Reading a Nanobody Interface, One Mutant at a Time

The target is a DUF2591 domain-containing protein from Rhodocyclales, possibly one domain of a longer chain: MRVTSLEGALLDFWVAKSESLKLLPEIPDAGQPHVNGSGCWHPDTYHPSSDWSQGGAIIADDWYAIEDALIEWFGLNWPFIKAITDTPLKWLMRAYVKTKFGDEVEDVEGLLPGQ
The starting binder is a nanobody of 126 residues, numbered sequentially along the chain: QVQLQESGGGLVQAGGSLTLSCAVSGLTDEVKGVGWFRQAPGKEREFVAAIRLASGRTYYTDSVKGRFTISRDNAKNTVFLQMNSLKPEDTAVYYCAARKLYSGRYYDREEEYDYWGQGTQVTVSS

Predicted structure:
Amino acid sequence: MRVTSLEGALLDFWVAKSESLKLLPEIPDAGQPHVNGSGCWHPDTYHPSSDWSQGGAIIADDWYAIEDALIEWFGLNWPFIKAITDTPLKWLMRAYVKTKFGDEVEDVEGLLPGQ
Amino acid sequence: QVQLQESGGGLVQAGGSLTLSCAVSGLTDEVKGVGWFRQAPGKEREFVAAIRLASGRTYYTDSVKGRFTISRDNAKNTVFLQMNSLKPEDTAVYYCAARKLYSGRYYDREEEYDYWGQGTQVTVSS
């Protein structure tokens, strides 16, 4: 699955996975990520792609890496692309996932709660 | 795999200039940043300069700011260190190093770099 196509709970899952890679503690084998040293990720409480209070901390910690990822996708003119600037938190979180996993991630439909 | 080769070292008089080159080959799409480190005899290896290959943002240790310039030629996968106003204390073996991570914080730490060149000697005579 292309990272540029991630959105909603699926994007938030991969953001949580990306955050788990920053932690020294081992990641559980159940495929569920950990975030901010708290318990497992859950779509009802963790939505960094739509909640600036959650996504903003990631941006503050990793801005230059996120910038590099956006430049790799769209060039130096990415801040002038209306589709990106109309939904900036979504694109910033996609770029964050790219910094850890590259341009594609595996499908995880069986790992998401509900549908 | 990524391979690095430095060139451009040599002997130069104090106040002189020298340009080092770091040729990056192999899996170059994995390389997100390049840094220069140096080691004087009897000293620990220290950070000199780094560049983020996507953005072109640069970082320098305080002792070289205003004298050294790191730059890149992405078409040739080459990073340069232009060294001006050289001093005897700049005498060292200079290493280029490459990193796979988009790291935003620790550009000056050796452990953040995944690939290293063999080094090139720079000697600044008084």

The binder meets an acidic, largely helical face of the target. Asp61, Asp62, Tyr64, Ala65, Glu67, Asp68, Ala69, Ile71 and Glu72 lie in helices, as do Lys98 and Thr99, while Leu24 and Ile27 sit in loops. In the starting model, binder Lys32 (CDR1) forms a salt bridge with Glu72. In CDR2, Arg52 pairs with Asp68 and lies against Tyr64, Ala54 touches Asp68, Ser55 hydrogen-bonds to Asp68 through both backbone and side chain, and Arg57 pairs with Glu67 beside Tyr64. In CDR3, Tyr102 covers Ala65, Asp68, Ala69, Glu72, Lys98 and Thr99, and hydrogen-bonds to Glu72.

Every structure and every effect on binding here is a computed estimate, not yet tested by experiment. Each mutant is compared with the incumbent, the best design so far, which at first is the starting binder.

If I had to sum up A54L+S55D+R57Y in a word, it'd be worse, and by a large predicted margin. The incumbent stays. Ala54 and Ser55 both meet Asp68, and Arg57 pairs with Glu67. The model finds no reliable placement for the mutant, so its new contacts are unknown. A likely factor is charge: Asp55 adds a negative group near Asp68, while Tyr57 gives up a positive one.

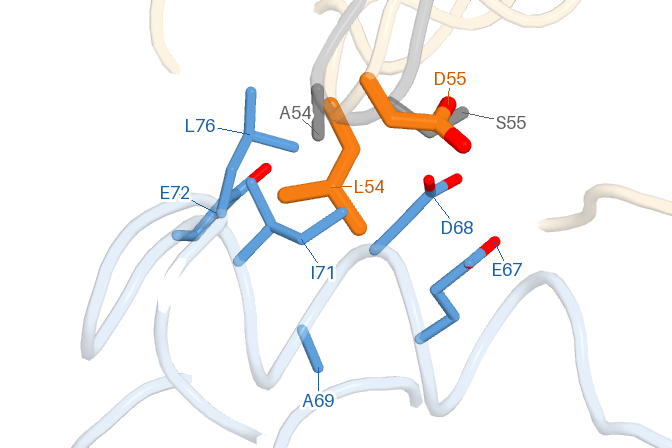
A54L and S55D laid onto the earlier design's pose, with old side chains gray, new ones orange, and target residues Glu67, Asp68 and Glu72 among those in blue. Here and below, any dashes link polar atoms that lie close in one sampled model; the text counts only contacts that most of the models share.

Here K32E+Y102F+G104P is examined. Binding to the target is predicted to be greatly diminished by it, and the incumbent is kept. Lys32 pairs with Glu72, Tyr102 covers the helices and hydrogen-bonds to Glu72, and Gly104 has no steady contact. No dependable pose emerges for the mutant. Glu32 would probably repel Glu72, though the three changes cannot be separated.

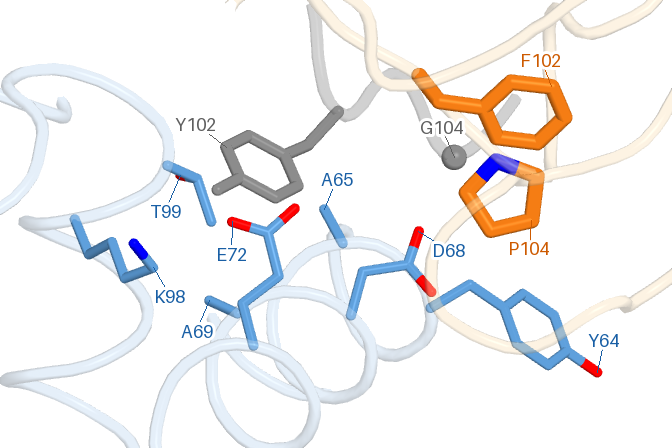
Y102F and G104P laid onto the earlier design's pose, near target residues Tyr64, Ala65, Asp68 and Glu72.

The S55W+G104L+R105K variant's affinity for the target is estimated to be far lower than that of the incumbent, which remains in place. Ser55 makes two hydrogen bonds to Asp68, Gly104 touches nothing steadily, and Arg105 only grazes Asp61. The mutant's own contacts cannot be read, for want of a trustworthy pose. Trp is much larger than Ser, so crowding at position 55 may contribute.

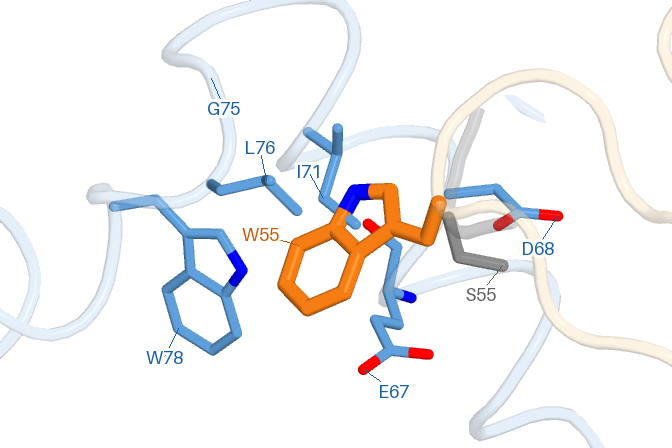
S55W laid onto the earlier design's pose, near target residues Asp68, Ile71 and Trp78.

The binder with Y59L+Y102H+G104V is predicted to underperform the incumbent by a wide margin, so nothing is carried forward. Tyr59 (CDR2) makes only slight contact with Tyr64, whereas Tyr102 is the broadest contact in CDR3. The mutant's placement is too uncertain to interpret. His is smaller than Tyr and lacks its hydroxyl, which may weaken this contact, but the other changes could matter too.

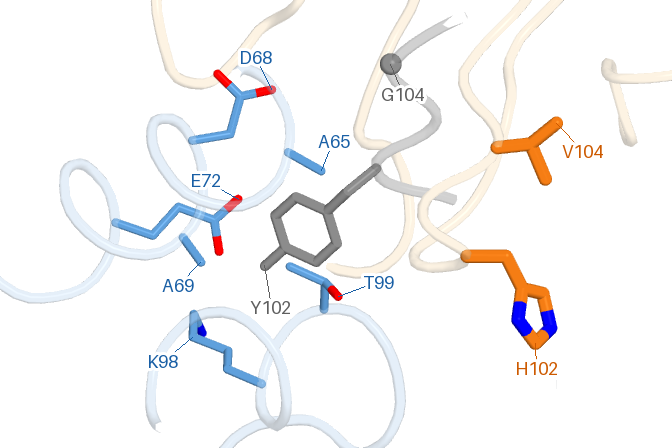
Y102H and G104V laid onto the earlier design's pose, near target residues Ala65, Asp68, Glu72 and Lys98.

Swapped into the incumbent, the T28I+E30S+A54P change is predicted to impair binding to the target severely. The incumbent is unchanged. Thr28 and Glu30, both in CDR1, have no steady contact with the target, and Ala54 touches only Asp68. With no confident model of the mutant, the contacts do not explain so large a loss.

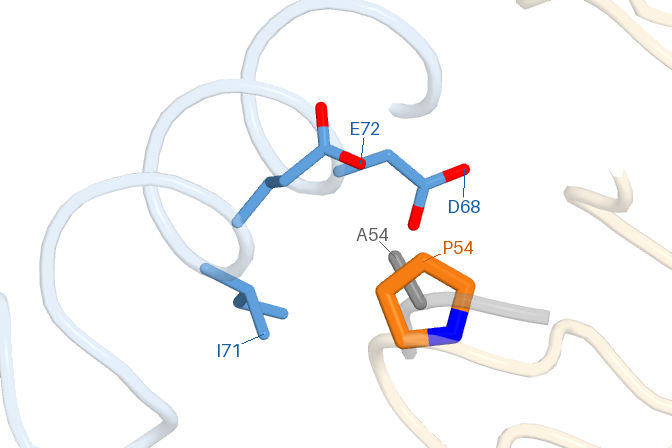
A54P near target residues Asp68, Ile71 and Glu72.

Per the model, A54S+Y102I+G104D probably impairs recognition of the target, and strongly. The incumbent holds. Ala54 rests on Asp68, Tyr102 spans the two helical stretches, and Gly104 is free of steady contact. Again the mutant's pose is unresolved. Ile has neither the aromatic ring nor the hydroxyl of Tyr, a plausible part of the loss.

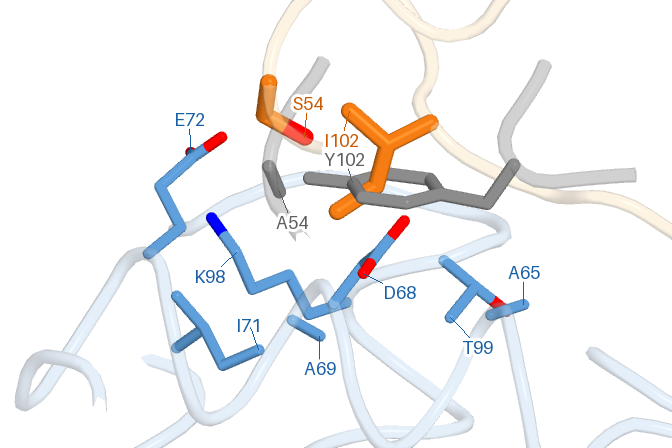
Y102I and A54S near target residues Ala65, Asp68, Ile71 and Glu72.

If I had to sum up A54P in a word, it'd be worse, by a plain predicted margin rather than a large one. The incumbent stays. This change stands alone, and the mutant has a readable pose: Ala54 touches Asp68, while Pro54 reaches Asp68, Ile71 and Glu72. The contact list grows as predicted binding falls, so the contacts do not account for the result.

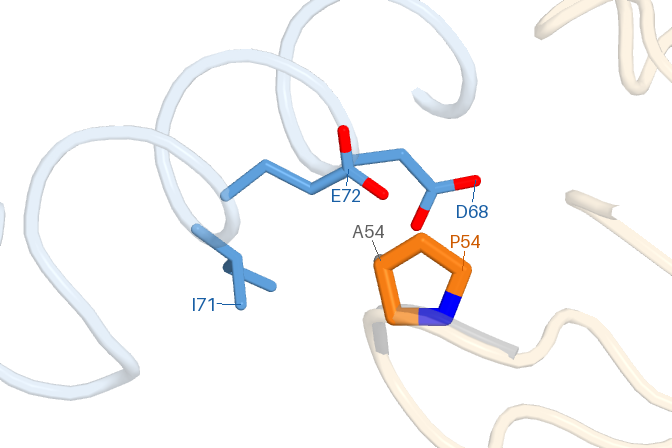
A54P near target residues Asp68, Ile71 and Glu72.

Here K32Y+Y59L+Y102V is examined. Binding to the target is predicted to be greatly diminished by it, and the incumbent is retained. Lys32 pairs with Glu72, Tyr59 lightly meets Tyr64, and Tyr102 makes its broad contact. What replaces these is unclear, since the mutant has no dependable pose. Tyr32 cannot supply the positive charge of Lys, which probably costs something beside Glu72.

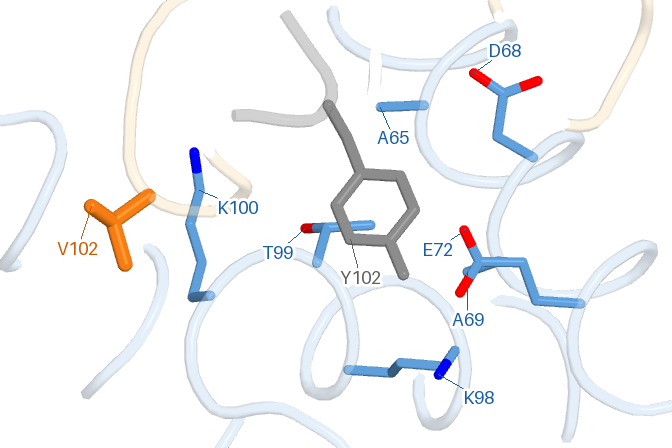
Y102V laid onto the earlier design's pose, near target residues Ala65, Asp68, Glu72 and Lys98.

The A54P+S55N+R57Y variant's affinity for the target is estimated to be far lower than that of the incumbent, which is not replaced. Ala54 and Ser55 meet Asp68, and Arg57 pairs with Glu67 while lying against Tyr64. The model gives the mutant no settled position. Tyr57 could still offer an aromatic surface but not a positive charge, a likely handicap near Glu67.

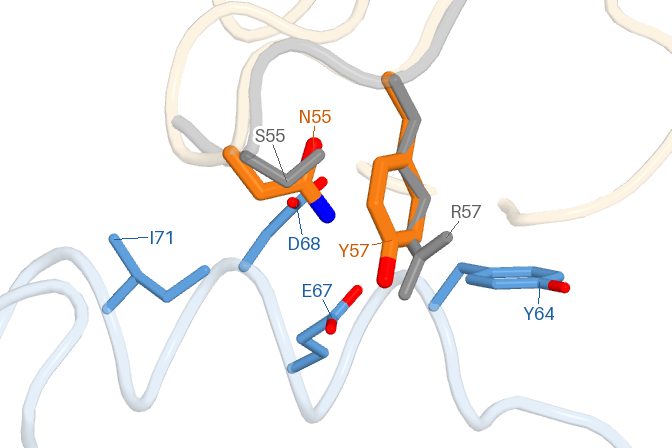
R57Y and S55N laid onto the earlier design's pose, near target residues Tyr64, Glu67 and Asp68.

The binder with G104A is predicted to outbind the incumbent, by a plain margin, and becomes the new incumbent. Gly104 (CDR3) has no steady contact, whereas Ala104 packs against Tyr64. As the only change, it can take the credit. The small nonpolar methyl group probably adds a little contact without much bulk.

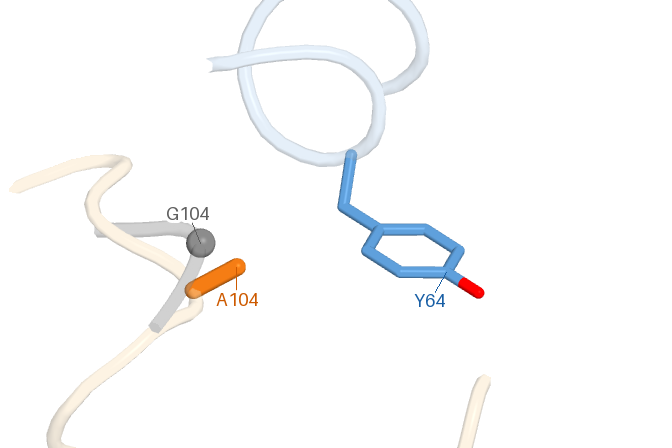
G104A near target residue Tyr64.

Swapped into the incumbent, the S55D+R57L+Y102R change is predicted to impair binding to the target severely. The G104A design remains the incumbent. In it, Ser55 hydrogen-bonds to Asp68, Arg57 pairs with Glu67, and Tyr102 covers Ala65, Asp68, Ala69, Glu72 and Thr99. The mutant yields no reliable pose. Asp55 probably repels Asp68, though its share of the loss is unknown.

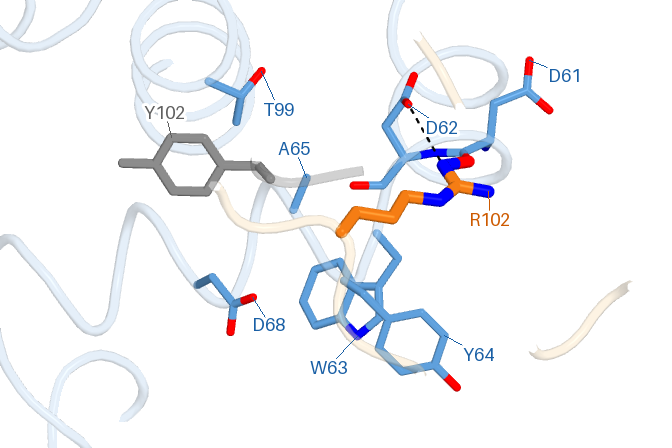
Y102R near target residues Asp61, Tyr64, Ala65 and Asp68.

Per the model, A54P+S103A+E112K probably enhances recognition of the target, by a plain margin, and all three changes are carried forward. Ala54 touches Asp68 and Ile71 in the incumbent, and Pro54 adds Glu72. Positions 103 and 112, both in CDR3, have no steady contact before or after. Lys112 replaces a negative charge with a positive one, which may suit the acidic target, but the gain cannot be assigned to any one change.

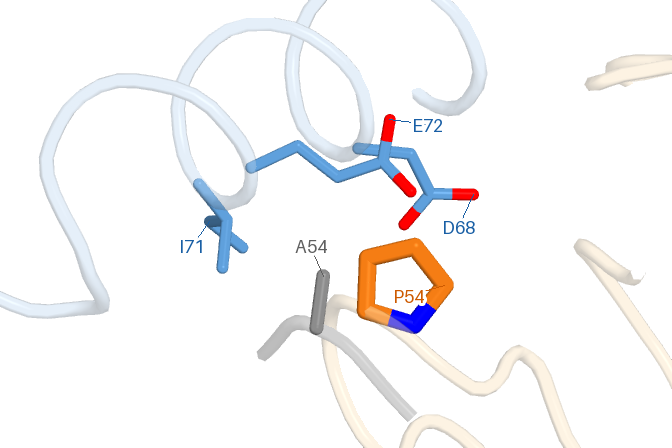
A54P near target residues Asp68, Ile71 and Glu72.

If I had to sum up R52Q in a word, it'd be worse, with a large predicted loss. The incumbent stays. Arg52 forms a salt bridge with Asp68 and packs on Tyr64 and Asp68. Gln52 keeps only a hydrogen bond to Asp68. Because this change is alone, the loss belongs to it, most likely through the missing positive charge.

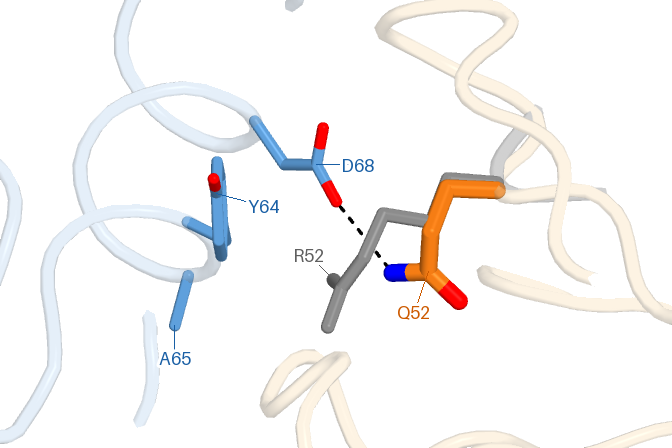
R52Q near target residues Tyr64, Ala65 and Asp68.

Here D29N+Y107H+K112F is examined. Binding to the target is predicted to be enhanced by it, by a plain margin, and the mutant becomes the incumbent. Position 29 lies in CDR1, and 107 and 112 lie in CDR3. None has a steady contact before or after, so the contacts do not explain the gain, and no single change can claim it.

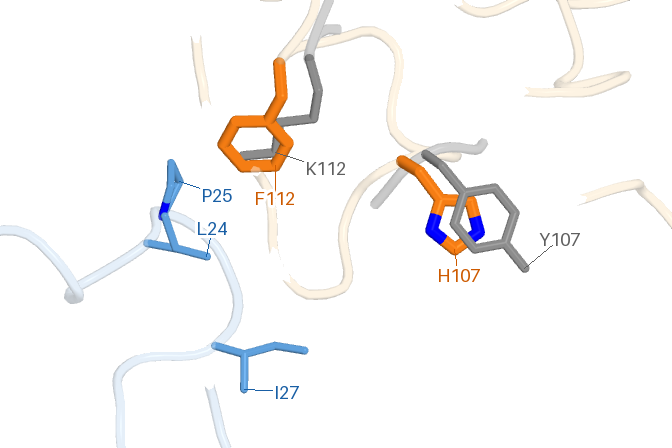
K112F and Y107H near target residues Leu24, Pro25 and Ile27.

The K32L+Y59L+A104N variant's affinity for the target is estimated to be far lower than that of the incumbent, which is kept. Lys32 pairs with Glu72, but Leu32 only brushes it. Leu59 loses the slight touch on Tyr64. Asn104 gains side-chain hydrogen bonds to the backbone of Asp61 and Tyr64, yet the whole pose shifts: Arg52 no longer packs on Asp68, and Ser55 and Arg105 lose their hydrogen bonds to Asp68 and the Asp61 backbone, Ser55's having come from its own backbone. Losing the positive charge at 32 probably contributes.

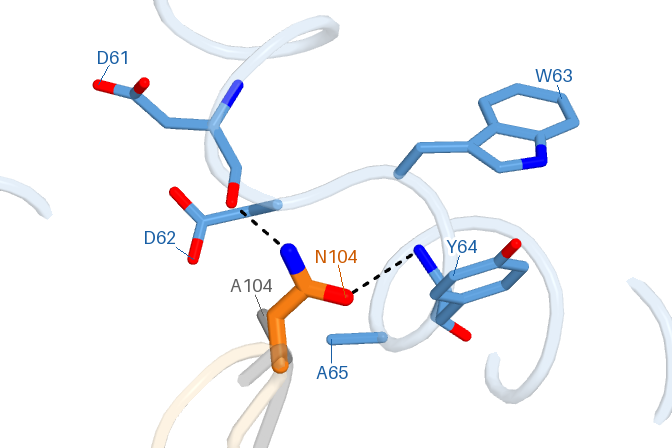
A104N near target residues Asp61, Asp62, Tyr64 and Ala65.

The best design overall is therefore the D29N+Y107H+K112F mutant, which also carries G104A, A54P and S103A. It is predicted to bind far better than the starting binder: QVQLQESGGGLVQAGGSLTLSCAVSGLTNEVKGVGWFRQAPGKEREFVAAIRLPSGRTYYTDSVKGRFTISRDNAKNTVFLQMNSLKPEDTAVYYCAARKLYAARYHDREEFYDYWGQGTQVTVSS

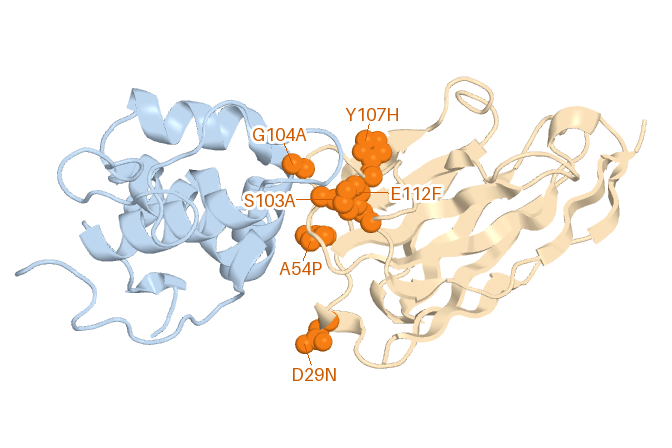
The whole final complex, with the target pale blue, the binder pale orange, and side chains that differ from the start shown as orange spheres.

What this target wants, so far as the predictions go, is positive charge set against its acidic helices. Arg52 is the best-supported case, since replacing it alone is costly. Lys32 facing Glu72 and Arg57 facing Glu67 follow the same logic, but every replacement there comes with other changes. Arg105, which pairs with Asp61 in the final model, may belong with them.

Position 55 favors a small Ser that hydrogen-bonds to Asp68; Asp, Trp and Asn all appear in losing combinations. Position 102 favors Tyr, which offers both an aromatic ring and a hydroxyl; Phe, His, Ile, Val and Arg all fare badly, though never alone. Position 104 favors Ala over Gly, while larger or charged choices appear only in losing groups. Pro54 depends on its setting: it loses alone in the starting binder, yet belongs to a winning group later.

The predictions advise against removing positive charge from the contact surface, adding negative charge beside Asp68 or Glu72, and trading away Tyr102. They also caution that a longer contact list does not guarantee better predicted binding, and that some gains come from positions with no steady contact at all.